Client: A lone tryptophan stands out at this site on a NUDIX hydrolase from Actinomycetes. The target's sequence is: MATPDFVRELRTQVGSQLLFLPGVTALVFDDRGRLLLNRRSDTGNWAVLGGIVEPGEQPADAAAREVLEETGVRVAVERLVAVLTSEEVNYPNGDLAQFLSVVFRCRAVSGEARVADDESLEVGWFALDALPKLSERSLAVIACAAGDGPAWFRAPLS

The starting minibinder, 83 residues long, is: SLEGEREHRKATVAVIALIVAKAREMTHKLRRGEKVSDQEWKELGDLIAKFQELFAKEKNPQNEDLQMLIAAMEAALRELAAQ

Folding the sequences together gives this model.
């Protein structure tokens, strides 16, 4: 669940070099407008849900799969919120990655949110006016998801 | 300094988040037919003034995350104004 097989295979061939990988973020809202977050095992920090898109998988399917695997919540994927390139991630083991990030707004359909794998210490629903400490990037995509505007992308440099 | 720039950015981000939340709450009230008080309008105006002050001193105003937040703030304010 943490590292997909195809990434592990790439690492056996290239080591810790920067990999550019397809990622998804799932902004999951309940009927009361609360946002689903997990507290990550690796950092101890609260974060939005997400993961890596696997070979042969569509991004929306990956978003739903990651939420189900990590929290037990089944979702409807409602719309695209943003497409962007992430900052580089430097993992504790020295691995470098950067993601093409596809961000979705999702609606919880069924299941009770719980820690469903070993990647999370806690899982919880948060009102948007009472969010825990989150990164600037997370706050930005949450703000975009809470409205009904078109998906955000940065205009090309010219 | 970089430490000072990071603290300034945190303040700017926090104010934007408050504006977005406040504007959306006020929009929701108006859509339900509820009144928005003079105090609520003043609080929103004070937050906007604070944002303008902070943003004028922002060292990297073109940062992607900041621009996404500003876009969301502008959309929330535009929606409120349309009520």

Consultant: Every structure and binding effect here is a computed estimate that only experiments could confirm.

Client: What does Glu64Tyr do in the binder's third helix?

Consultant: The glutamate forms salt bridges with target Arg137 and Arg154. This candidate is predicted to bind far worse. It has no reliable modelled placement, plausibly because a bulky neutral ring cannot replace that charge pairing.

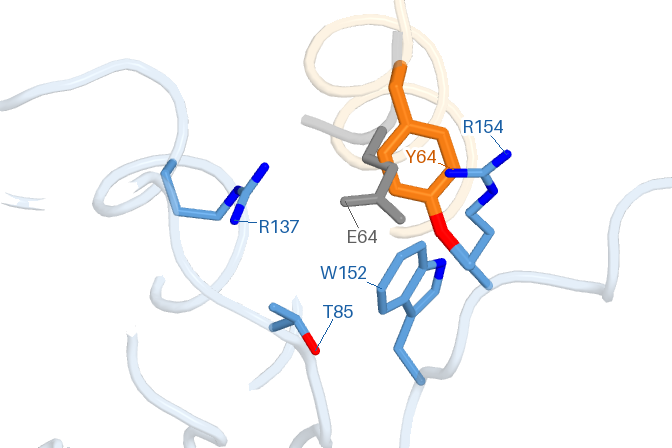
Glu64Tyr near target Arg137, Trp152 and Arg154, with the old side chain gray, the new one orange and target residues blue. Each close-up shows one of several predicted models, with close polar atoms joined by dashes; the discussion ignores those that don't recur across predictions.

Client: And Arg24Gln, in the first helix?

Consultant: The arginine touches target Ala146 and hydrogen-bonds to the backbone of target Ala143. Predicted binding is about the same. Glutamine keeps only the Ala146 contact, so the hydrogen bond seems dispensable.

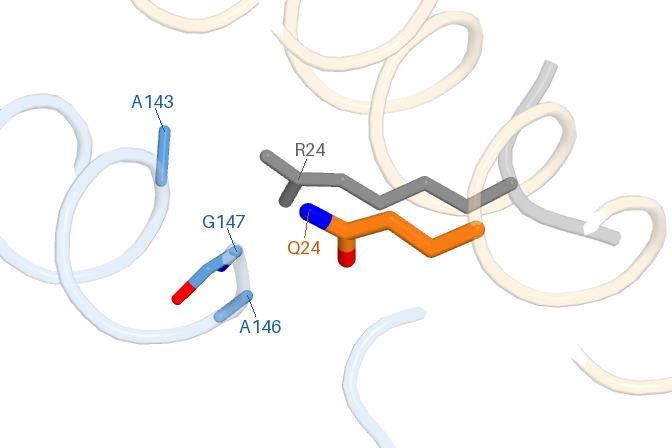
Arg24Gln beside target Ala143, Ala146 and Gly147.

Client: What about Ala71Glu?

Consultant: This third-helix alanine has no lasting target contact. The prediction hardly moves. Glutamate hydrogen-bonds to the site's tryptophan, Trp152, but perhaps that only repays the cost of shedding water. The starting design remains the incumbent.

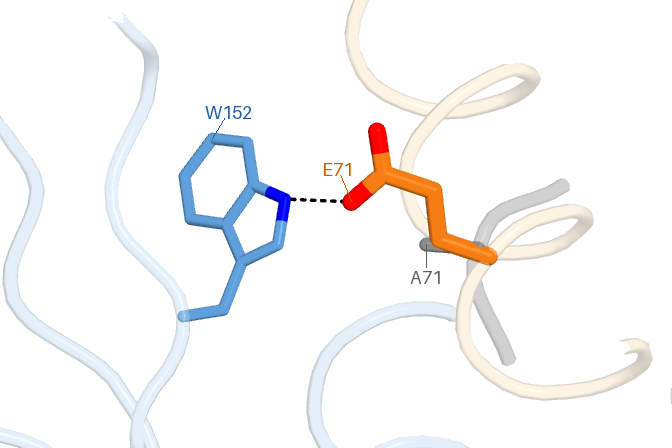
Ala71Glu beside target Trp152.

Client: How does Ala14Arg fare?

Consultant: The alanine, in the first helix, also lacks a regular partner. The substitution is predicted to improve binding, and this candidate becomes the incumbent. Arginine only grazes target Leu131, so the contacts leave the gain largely unexplained.

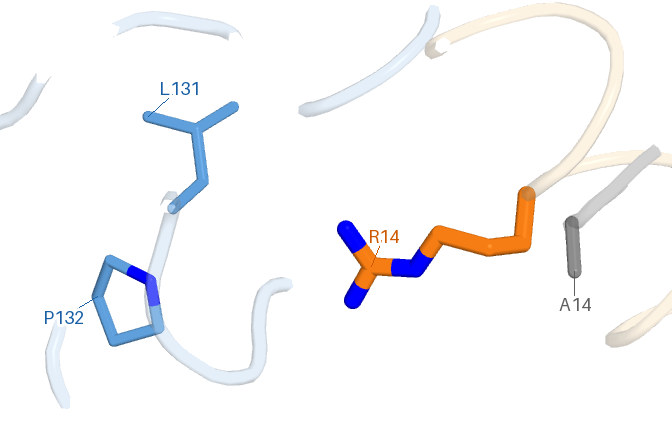
Ala14Arg near target Leu131 and Pro132.

Client: And Lys42Arg, in the second helix?

Consultant: The lysine lies away from the target. Predicted binding is essentially unchanged. Arginine finds no partner either, and the incumbent stays.

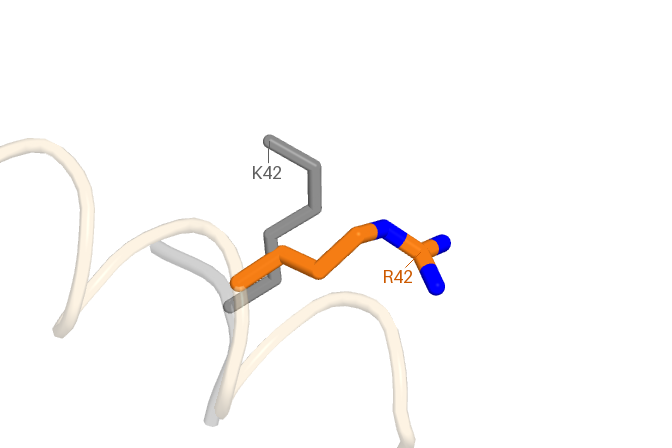
Lys42Arg, with no target residue close enough to show.

Client: What happens with Ala72Tyr?

Consultant: This third-helix alanine nestles against target Ala143 and Cys144. The predicted loss is large. No convincing bound arrangement emerges, which suggests that the spot has no room for a ring.

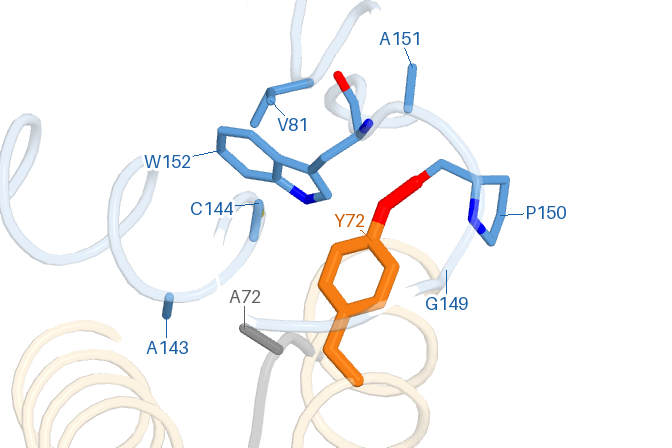
Ala72Tyr among target Ala143, Cys144, Pro150 and Trp152.

Client: And Glu79Arg, farther along that helix?

Consultant: The glutamate makes no consistent contact with the target. The substitution is predicted to impair binding. Arginine gains a salt bridge to target Asp148, but binder Glu64 loses target Arg137 and Trp152, and binder Met68 loses target Leu84. Those losses probably outweigh the new pairing.

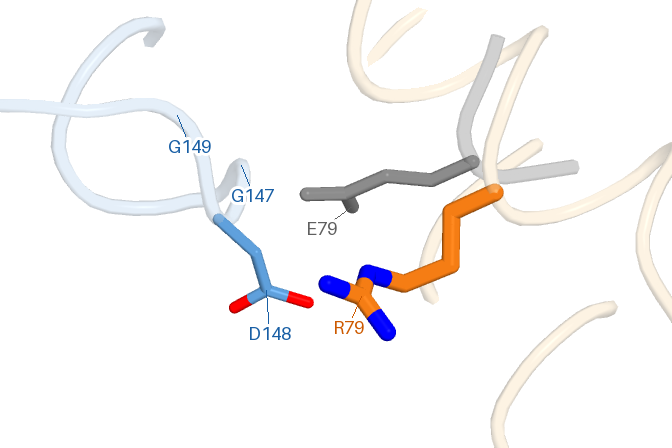
Glu79Arg near target Gly147, Asp148 and Gly149.

Client: What does Lys10Arg do?

Consultant: This first-helix lysine sits near target Lys133, another positive charge. The candidate is predicted to bind worse. The like charges stay close, while binder Val20, Ala21 and Met68 lose touch with target Ala143, Leu128 and Leu84, respectively. The larger side chain may unsettle packing elsewhere.

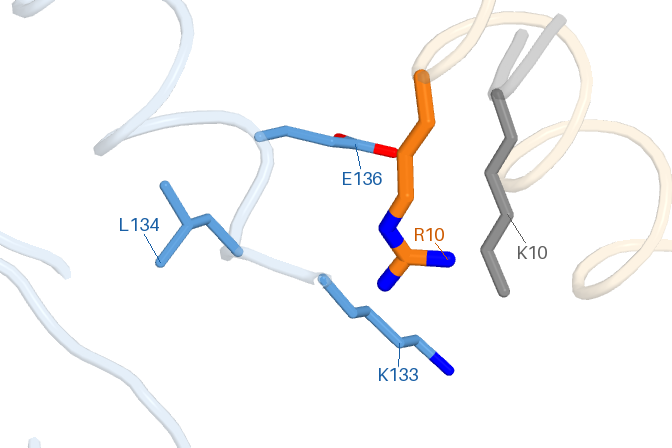
Lys10Arg near target Lys133, Leu134 and Glu136.

Client: How about Leu2Glu?

Consultant: The leucine, at the start of the first helix, is outside the interface. The predicted effect is neutral. Glutamate is also out of reach and is not carried forward.

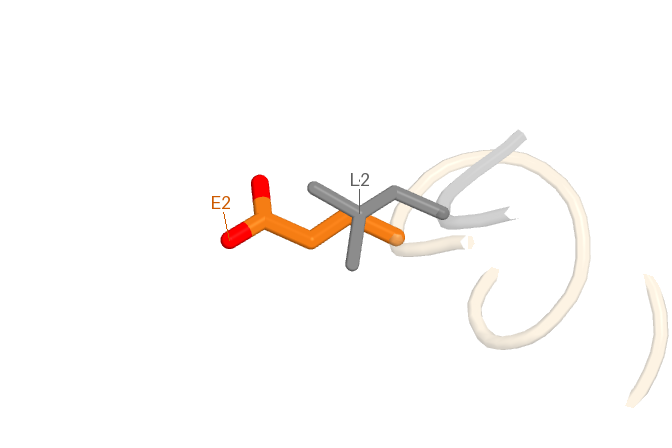
Leu2Glu, with no target residue nearby.

Client: And Met68Ile, in the third helix?

Consultant: The methionine lies against target Leu84, Ala140, Val141 and Trp152. A large predicted loss follows. Isoleucine retains only Ala140 and Trp152, and binder Glu64 loses its own contact with that tryptophan. A shorter, branched side chain apparently cannot match methionine's flexible reach.

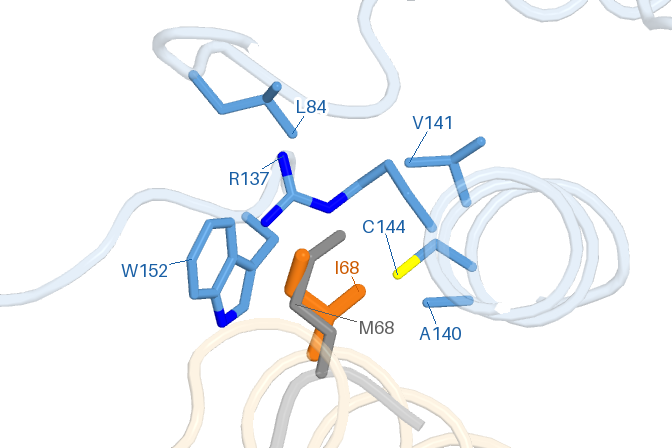
Met68Ile among target Leu84, Ala140, Val141 and Trp152.

Client: What about Ala75Tyr, on the same helix?

Consultant: The alanine has no steady partner. This candidate is predicted to bind far better and takes over as the incumbent. Tyrosine rests against target Gly149 and Pro150, a loop surface that likely suits a flat ring. The binder also shifts: its Lys10 now hydrogen-bonds to the backbone of target Leu134, while some other first-helix contacts lapse. The gain may therefore reflect both the ring and the new seating.

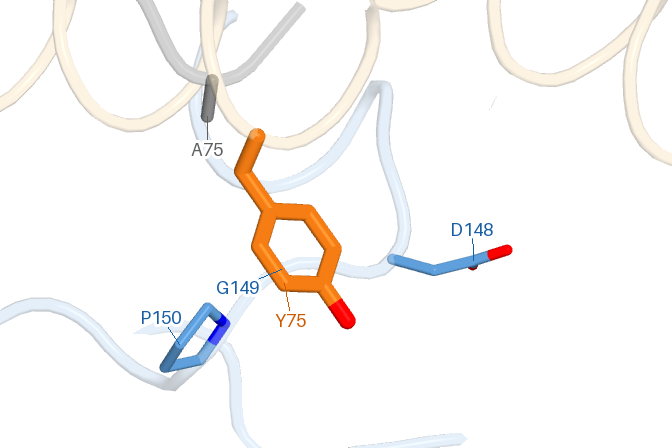
Ala75Tyr beside target Asp148, Gly149 and Pro150.

Client: How does Val13Leu compare?

Consultant: This first-helix valine touches target Leu139. Predicted binding stays level. Leucine meets the same residue and reaches nothing new, so the incumbent keeps valine.

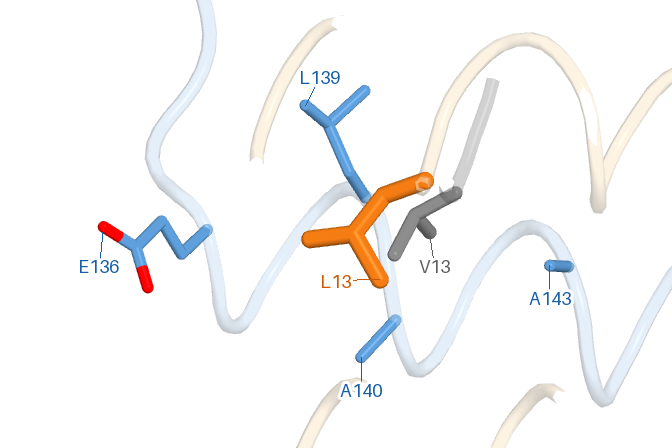
Val13Leu near target Glu136, Leu139 and Ala140.

Client: And Ala17Ile, one turn along?

Consultant: The alanine contacts only target Ala143. Here there is a predicted gain, and the substitution is kept. Isoleucine reaches target Leu128, Leu139 and Ile142 as well, probably filling a hydrophobic hollow that alanine leaves open.

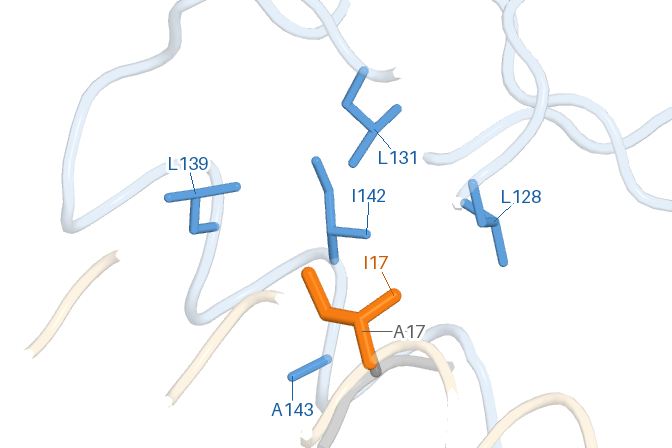
Ala17Ile among target Leu128, Leu139, Ile142 and Ala143.

Client: What happens with Arg14Val?

Consultant: In the incumbent, this arginine hydrogen-bonds to the backbone of target Leu131 and Pro132 and leans on target Leu139. Valine is predicted to impair binding. It holds no target contact, the binder shifts, and binder Lys10 loses its backbone hydrogen bond. Lost bonds could contribute, as could the poor fit of beta-branched valine in a helix.

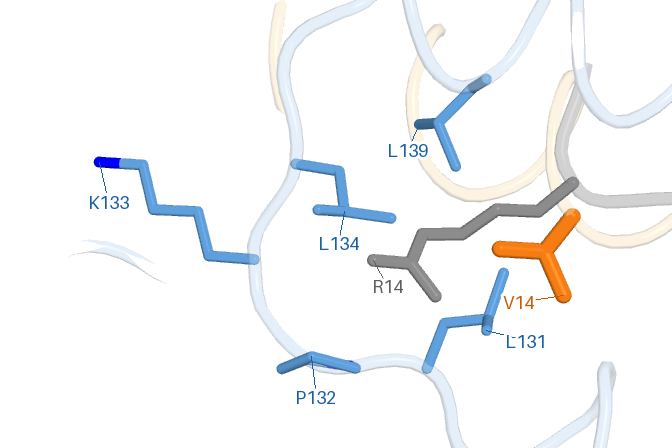
Arg14Val near target Leu131, Pro132 and Leu139.

Client: And Leu69Ala, in the third helix?

Consultant: The leucine presses against target Ala140 and Ala143. The candidate is predicted to bind better and becomes the incumbent. Alanine merely brushes Ala143, while binder Glu64 regains target Arg137 and Trp152, though binder Asp65 loses a salt bridge to target Arg154. Less bulk may let the helix settle more comfortably.

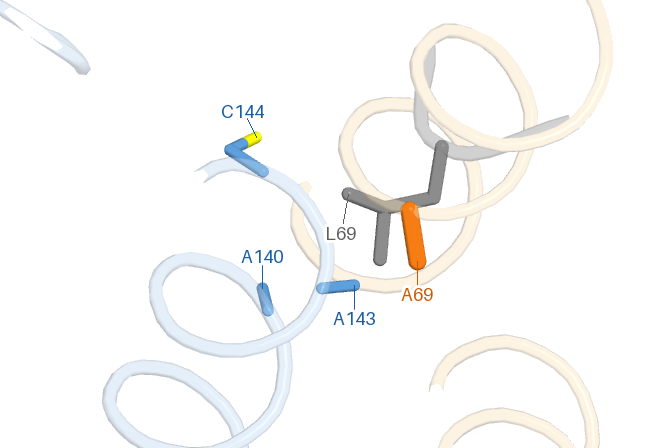
Leu69Ala beside target Ala140, Ala143 and Cys144.

Client: What does Arg14Ser do?

Consultant: The arginine still bonds to the backbone of target Leu131 and Pro132 and touches target Leu139. Predicted binding is about the same, so the incumbent stands. Serine only skims Leu139, implying that those hydrogen bonds are not essential here. Valine's predicted loss may owe more to its shape, although the surrounding design differs too.

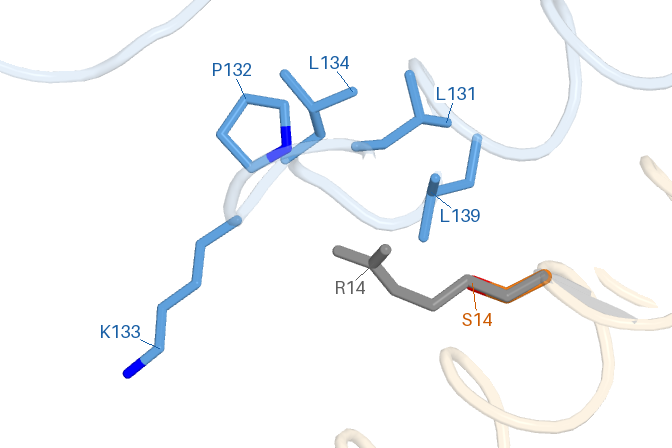
Arg14Ser near target Leu131, Pro132 and Leu139.

Client: And Arg24Asp?

Consultant: The arginine now touches target Gly147 and forms a salt bridge with target Asp148, but also sits near positive target Arg105. The charge reversal makes little predicted difference and is not kept. Aspartate retains Gly147 and faces the like charge of Asp148, while binder Arg31 takes up the salt bridge, possibly compensating.

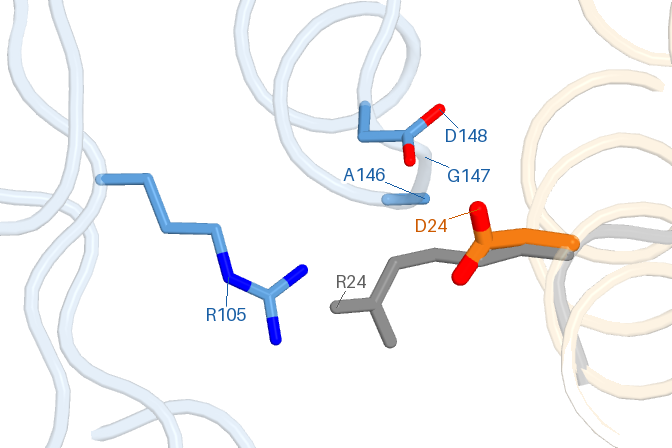
Arg24Asp near target Arg105, Gly147 and Asp148.

Client: Which candidate ranks highest overall?

Consultant: The one carrying Ala14Arg/Ala17Ile/Leu69Ala/Ala75Tyr, which is predicted to bind far better than the start. Its sequence is: SLEGEREHRKATVRVIILIVAKAREMTHKLRRGEKVSDQEWKELGDLIAKFQELFAKEKNPQNEDLQMAIAAMEYALRELAAQ

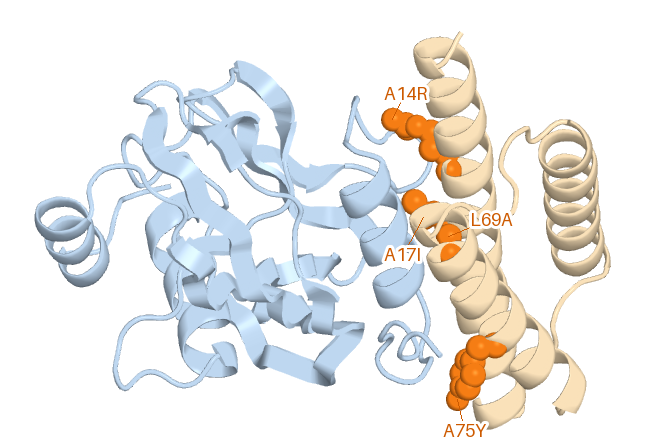
The whole final complex, with the target pale blue, the binder pale orange and side chains that differ from the start as orange spheres.

Client: So what does this target want from a binder?

Consultant: On the binder's third helix, the predictions favor glutamate at 64 facing target Arg137 and Arg154, and a long, flexible methionine at 68 reaching target Val141 and Trp152. They also favor tyrosine at 75 against target Gly149 and Pro150, with small alanines at 69 and 72, where the target's helix comes close.

On the first helix, they favor isoleucine at 17 for the hydrophobic patch around target Leu139, and lysine over arginine at 10. Position 14 takes arginine or serine about equally well, while 24 tolerates a positive, neutral or negative side chain.

They argue against tyrosine at 64 or 72, isoleucine at 68, valine at 14 and arginine at 79. Well-fitted packing appears to offer more predicted benefit here than an extra polar contact at the rim.